The target was a DUF5615 domain-containing protein. Its binding site was a patch of loops and neighbouring helices, and the binder was an antibody Fv.

Target sequence: MTGTRRARLLLDEMLSGTIAARLRDHNLDVTAVVEEPALLSTPDEDLLAFATDQRRVLVTINIADFAPIANDWRRVGRTHHGLVYVANRTFPQDRSFVGAITNALVSLCASGAAPRPGTEVFLARLDGRTGRGAVKD

Starting Fv: VH: QVQLVQSGAEVKKPGASVKVSCKAFGYTFTTYVMHWVRQAPGQGLEWVGWINPKFDATNYAQKFQGRVTMTRDTSISTAYMELSRLRSDDTAVYYCARTADKGAALAIWGQGTMVTVSS VL: DIQMTQSPSSVSASVGDRVTIACRASESVFDNLNWYQQRPGKAPQLLIYAADSLASGVPSRFSGSGSGTDFTLTINSLQPEDFATYYCQQVVNKRATFGGGTKLEIK

Modelled complex:
Amino acid sequence: MTGTRRARLLLDEMLSGTIAARLRDHNLDVTAVVEEPALLSTPDEDLLAFATDQRRVLVTINIADFAPIANDWRRVGRTHHGLVYVANRTFPQDRSFVGAITNALVSLCASGAAPRPGTEVFLARLDGRTGRGAVKD
Amino acid sequence: QVQLVQSGAEVKKPGASVKVSCKAFGYTFTTYVMHWVRQAPGQGLEWVGWINPKFDATNYAQKFQGRVTMTRDTSISTAYMELSRLRSDDTAVYYCARTADKGAALAIWGQGTMVTVSS
Amino acid sequence: DIQMTQSPSSVSASVGDRVTIACRASESVFDNLNWYQQRPGKAPQLLIYAADSLASGVPSRFSGSGSGTDFTLTINSLQPEDFATYYCQQVVNKRATFGGGTKLEIK
């Protein structure tokens, strides 16, 4: 598809500034909470509202906190701008974590598979595995 | 000039409460998180918690949960830390500290407030 | 909460020496590791943020390194004013923890 606009991202506080820097090296428009003093320690619902007002897809490891908020918004007819969930089972926090997430997000945005407004996706590894097996050499 | 000015020293008896103030100067109070950190005499630094003044949101170290309350008054750019049911081991210097322009590091510190708890 | 272990607890060194202080986290904090200097009777001052970035106005003889769980503060060519206590701090998941501190004494 030609002319598809690339998703703009907001990285939740648990995602490092290194990921944001590498995503910017791939020409992605990224805001990282850890790099913005005004966003640090923002309550989760207010962070989702900020991402929505900025037309950014929120990327988070904290599924337990954001999924209920997204469900509550859906019930009252409020639409977020997209959520990407990073599951620990798929992306264990080992030494490959930063690289694996960076590559997966670059692929997600480049392929046009980033979530549309009001939708949520689980980030998949580039090899399509669910993360059940340990990362091999 | 960015500055944090704290209230004066307090002497309290066990079981009492203390409320320490921290007034911010030279920056927009609501755009930075304020931490509270204490230091018992001859001991290291101990994180107490933070307040986000924009949202009136707080997070406390587990050790202080149920005894500490952090508040703010944005009209006078002032943060407060109240510690209740004081014990002798709460004797410490209490600092407020503001986050940096980037990241969660504590770039600006108040002068400290000595709180002494003795019978 | 993430535990932060600092070593050594104290060190004696001479002016001009190279001093290294270690900080270990009980789980990965990536680069969310800060270093502070506290001179006697004074509030702490930020030295290093994000593991290896110098805070504004900090002399270049200070450097930080490490990622994950193991971090180091190095002072090259120790000066008399570096006599102080040094603390590491992690900030992950909206919570903070300080190391126990390292007292640097000048011989």

All structures and binding outcomes here were computed by a structure prediction model, not measured in a lab. Numbering runs sequentially along each chain, and residues without a heavy-chain or light-chain label are the target's.

At the start, the heavy chain covered target V34, P37, L40 through P43, and D46. The light chain touched hydrophobic M14 and F97, along with E13, T42 and D44. Each round began from the best design so far and was compared with it.

Round 1 scored light-chain F30I, and the verdict was a large predicted gain. In CDR-L1, phenylalanine had rested against target F97, whereas isoleucine met both F97 and Q93. Light-chain S28 gained a hydrogen bond to Q93 and light-chain N32 gained one to the M14 backbone, while light-chain N93 eased away from M14. The smaller, branched side chain probably let the loop settle closer. The swap was kept.

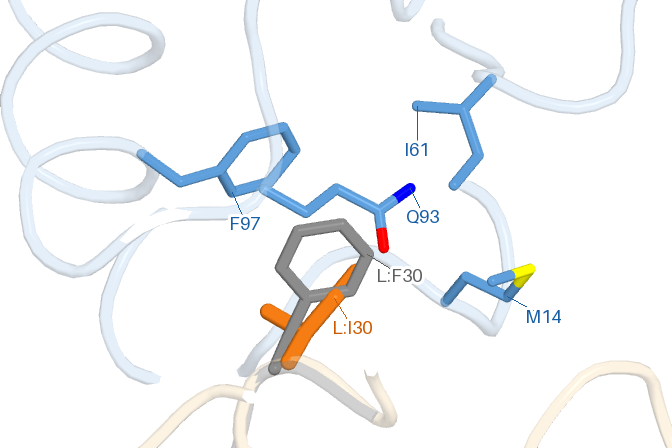
Light-chain F30I near target M14, Q93 and F97, with the old binder overlaid on the new pose (old side chain gray, new orange, target blue). Only one of the repeated predictions is pictured each time, with dashes for its possible hydrogen bonds; the text goes by what most predictions agree on, which may be fewer bonds.

In round 2, the sequence containing heavy-chain A104M was predicted to bind far more loosely. This CDR-H3 alanine had only grazed target L40, and with methionine the Fv could not be placed reliably, leaving no contacts to explain the loss. Alanine stayed.

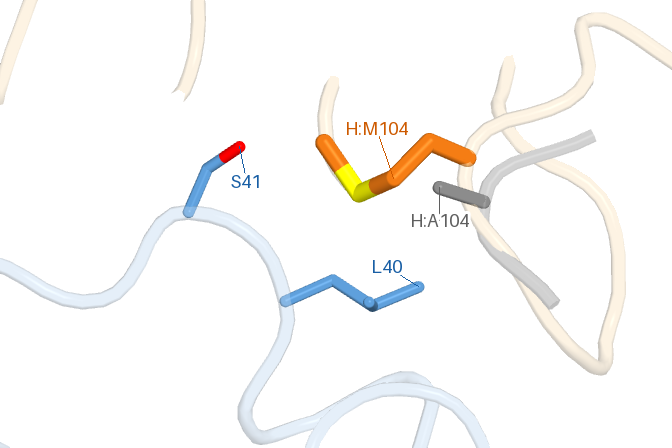
Heavy-chain A104M beside target L40 and S41.

Per the model, binding after heavy-chain T99D in round 3 moved sharply downward. The CDR-H3 threonine had leaned on target L40, and the aspartate variant had no trustworthy pose. Burying a charge beside leucine was plausibly too costly, and the swap was dropped.

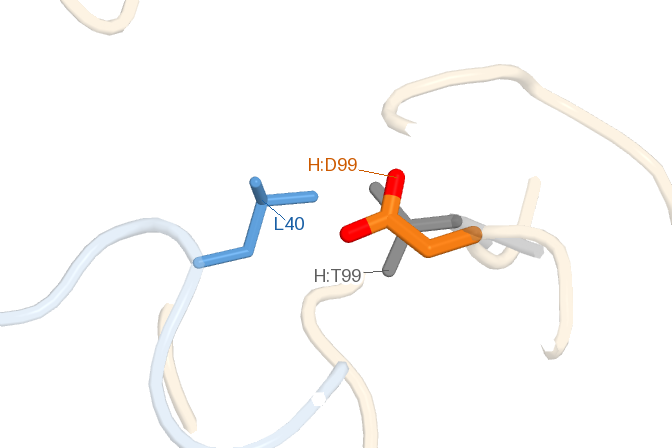
Heavy-chain T99D beside target L40.

In silico, round 4's light-chain S53K raised affinity. Serine at this CDR-L2 position had made no consistent contact, while the longer lysine just reached target T18. So light a touch explained little of the gain, but the lysine was carried forward.

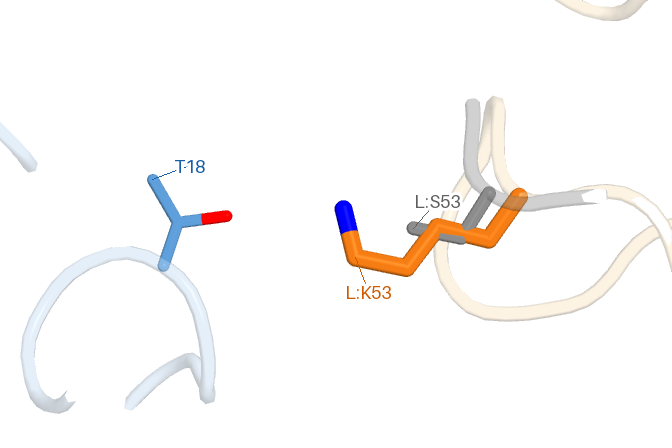
Light-chain S53K near target T18.

When light-chain N93V and K94H were applied in round 5, binding was expected to weaken greatly. In CDR-L3, the asparagine had merely brushed target M14, but the lysine had touched S41, hydrogen-bonded to the T42 backbone and formed a salt bridge with D44. No dependable pose emerged afterward. Histidine, shorter and mostly uncharged, would struggle to replace that salt bridge, though neither swap was tested alone. Both were discarded.

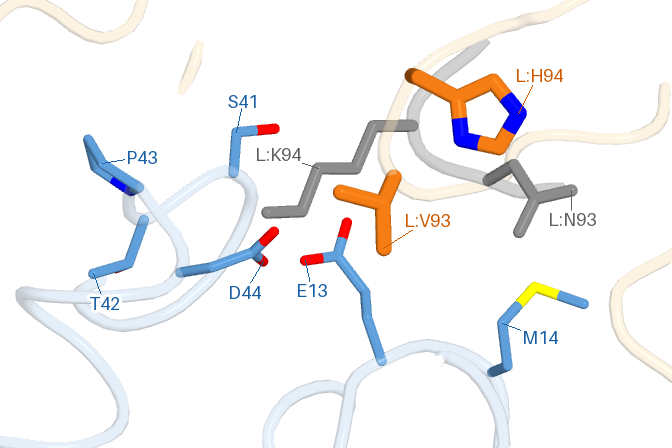
Light-chain N93V and K94H near target M14, S41, T42 and D44.

Round 6 scored heavy-chain F55I, with a large predicted loss as the verdict. The CDR-H2 ring had lain across target T42, P43 and D46, while isoleucine only skimmed P43. Hydrogen bonds from heavy-chain N52 to the S41 backbone and from light-chain S28 to the Q93 backbone disappeared. New light-chain contacts with M14 and E13, including a salt bridge, apparently could not make up for the missing flat surface. Phenylalanine stayed.

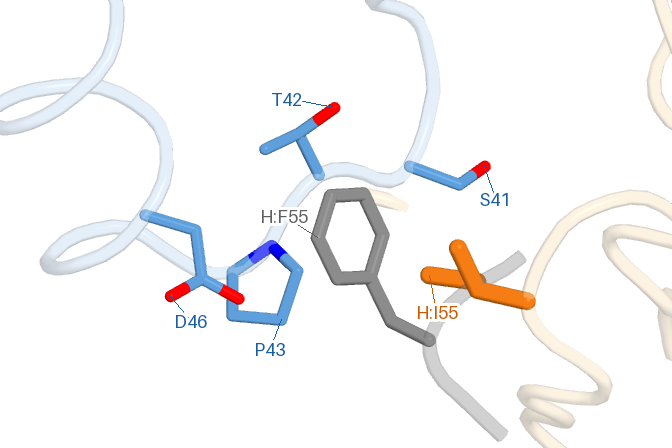
Heavy-chain F55I near target T42, P43 and D46.

In round 7, the sequence containing light-chain S28R and I30M was modelled as binding more loosely. Arginine kept serine's contacts with target Q93, including the backbone hydrogen bond, and also reached D94. Methionine held on to F97 but traded Q93 for S16. Two flexible side chains may have cost more to order than they returned, although the blame could not be divided. Neither was kept.

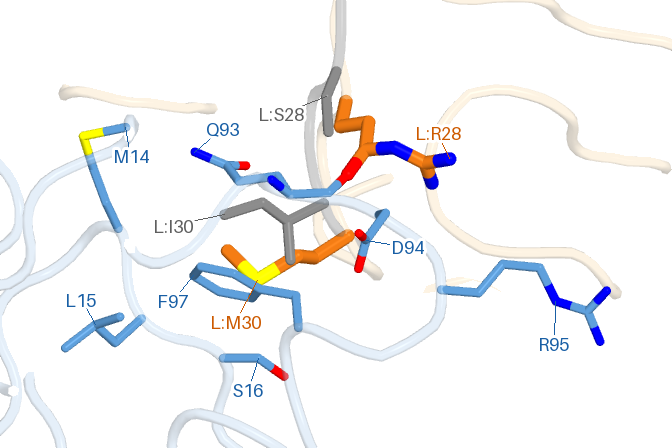
Light-chain S28R and I30M near target S16, Q93, D94 and F97.

Round 8 paired heavy-chain F55Y with light-chain N93K, and per the model, binding moved neither clearly up nor down. Tyrosine covered target T42, P43 and D46 as phenylalanine had, consistent with the aromatic ring being what mattered. The new lysine made fuller contact with M14, and light-chain K94 touched E13. With no net benefit, the pair was set aside.

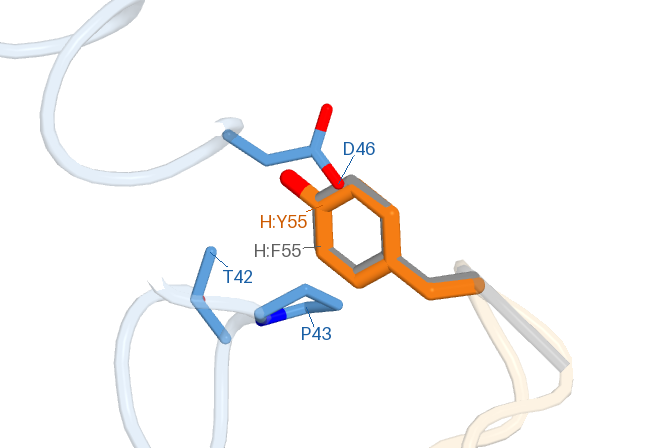
Heavy-chain F55Y near target T42, P43 and D46.

In silico, heavy-chain T31E in round 9 left affinity about the same. This CDR-H1 residue hydrogen-bonded to target A38 backbone to backbone both before and after, which likely made its side chain less important. The best design so far was unchanged.

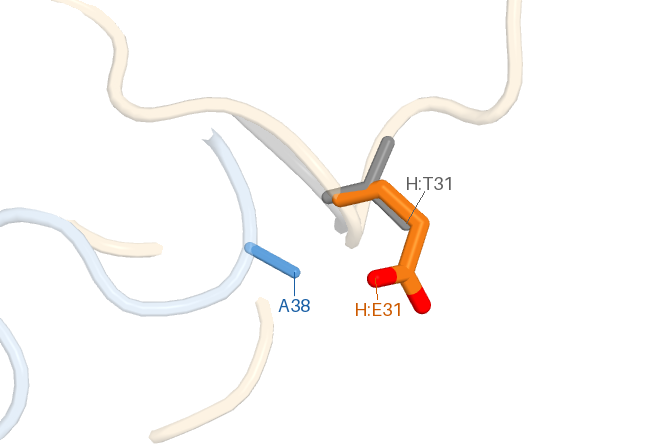
Heavy-chain T31E beside target A38.

When heavy-chain A104K was applied in round 10, predicted binding persisted essentially unchanged. Where alanine had hardly reached target L40, lysine lay against E13, V34 and L40 and hydrogen-bonded to the E13 backbone. Light-chain K94 also picked up E13. The cost of stripping water from a lysine may have offset these contacts. The swap was not adopted in this round, but it suggested that length alone had not been methionine's problem.

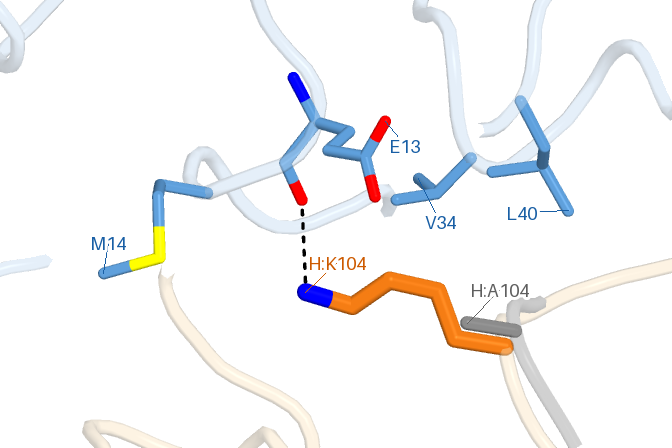
Heavy-chain A104K among target E13, M14, V34 and L40.

Round 11 scored heavy-chain K102V with light-chain I30L, and the verdict was a predicted loss. The CDR-H3 lysine had lightly touched target V34 and E35, and valine settled against E35. Leucine met Q93 and F97 just as isoleucine had. Losing a positive charge near E35 or shifting the branch point beside F97 could each have hurt, but the contacts did not say which. Both swaps were dropped.

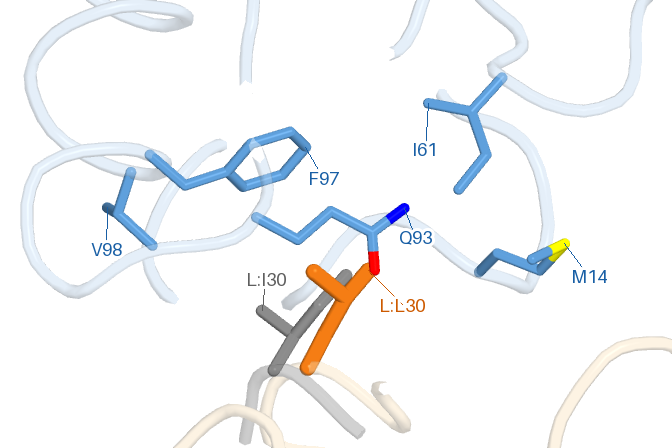
Light-chain I30L near target M14, Q93 and F97.

In round 12, the sequence containing heavy-chain F55G was computed to bind much more loosely. Glycine kept none of the ring's contacts with target T42, P43 and D46. Heavy-chain N52 lost its hydrogen bonds to the L40 and S41 backbones, and light-chain S28 lost its bond to the Q93 backbone, although light-chain K94 gained a salt bridge with E13. The ring seemed to steady its neighbours as well, and it was retained.

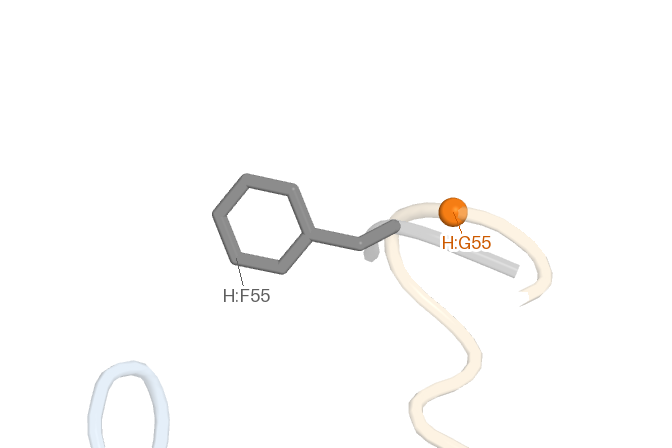
Heavy-chain F55G, with the old binder overlaid on the new pose.

Per the model, light-chain D31P in round 13 sent binding steeply downward. The CDR-L1 aspartate had hydrogen-bonded to target S16, and the proline variant gave no convincing complex. Proline's side chain cannot make that bond and may also have distorted the loop. Aspartate stayed.

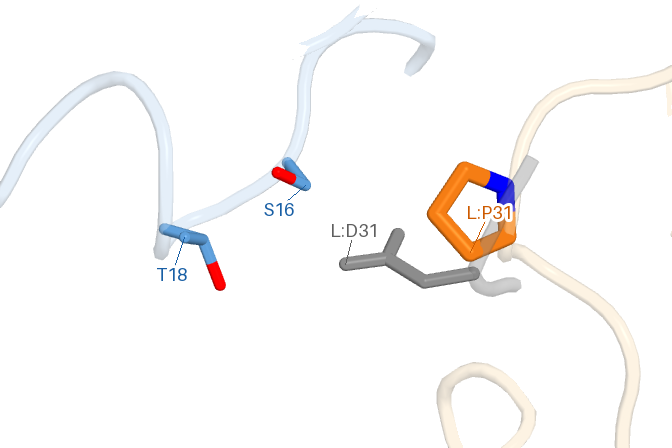
Light-chain D31P near target S16 and T18.

In silico, round 14's light-chain D31L and K94R lowered affinity greatly. Leucine replaced the hydrogen bond to target S16 with packing against S16 and V98. Arginine preserved lysine's T42 backbone bond and D44 salt bridge but no longer touched S41. The missing S16 bond was a plausible cause, as in the previous round, though the bulkier arginine could not be cleared. Neither swap was kept.

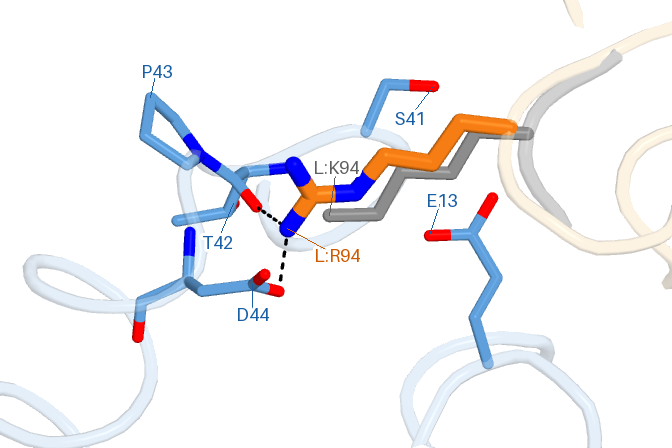
Light-chain K94R near target S41, T42 and D44.

When heavy-chain T31E and A104K were applied together in round 15, binding was predicted to strengthen. Glutamate kept the backbone bond to target A38 and now also nestled against that residue. Lysine again replaced alanine's faint L40 contact with packing along E13, V34 and L40 and a bond to the E13 backbone. Light-chain S28 lost its bond to the Q93 backbone. Each swap had been neutral alone, so the gain belonged to the pair, and the contacts did not fully explain why. Both were kept.

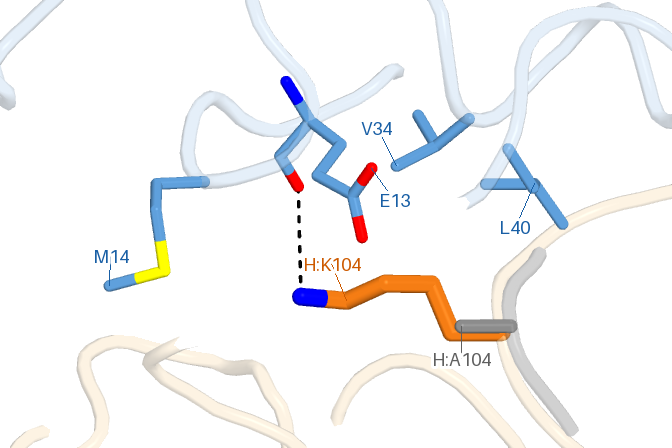
Heavy-chain A104K near target E13, V34 and L40.

The best design overall carried light-chain F30I and S53K with heavy-chain T31E and A104K. It was predicted to bind far better than the start, with a confidently modelled interface.

Final Fv: VH: QVQLVQSGAEVKKPGASVKVSCKAFGYTFTEYVMHWVRQAPGQGLEWVGWINPKFDATNYAQKFQGRVTMTRDTSISTAYMELSRLRSDDTAVYYCARTADKGKALAIWGQGTMVTVSS VL: DIQMTQSPSSVSASVGDRVTIACRASESVIDNLNWYQQRPGKAPQLLIYAADKLASGVPSRFSGSGSGTDFTLTINSLQPEDFATYYCQQVVNKRATFGGGTKLEIK

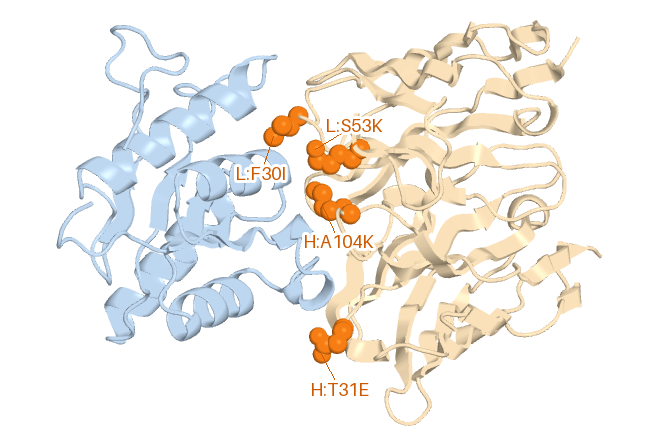
The whole final complex, with the target pale blue, the binder pale orange and side chains that differ from the start as orange spheres.

For this target, the predictions favored an aromatic ring at heavy-chain 55 over T42, P43 and D46, with heavy-chain N52 bonding to the adjacent target backbone. They favored isoleucine at light-chain 30 against Q93 and F97, and lysine at light-chain 53 near T18. Less cleanly isolated were the preferences for light-chain D31, bonded to S16, and light-chain K94, paired with D44. Around L40, they favored uncharged threonine at heavy-chain 99, and lysine at heavy-chain 104 when glutamate occupied heavy-chain 31.

The predictions argued against removing the ring at heavy-chain 55, and against aspartate at heavy-chain 99, methionine at heavy-chain 104 or proline at light-chain 31. Extra contacts alone did not reliably improve predicted binding.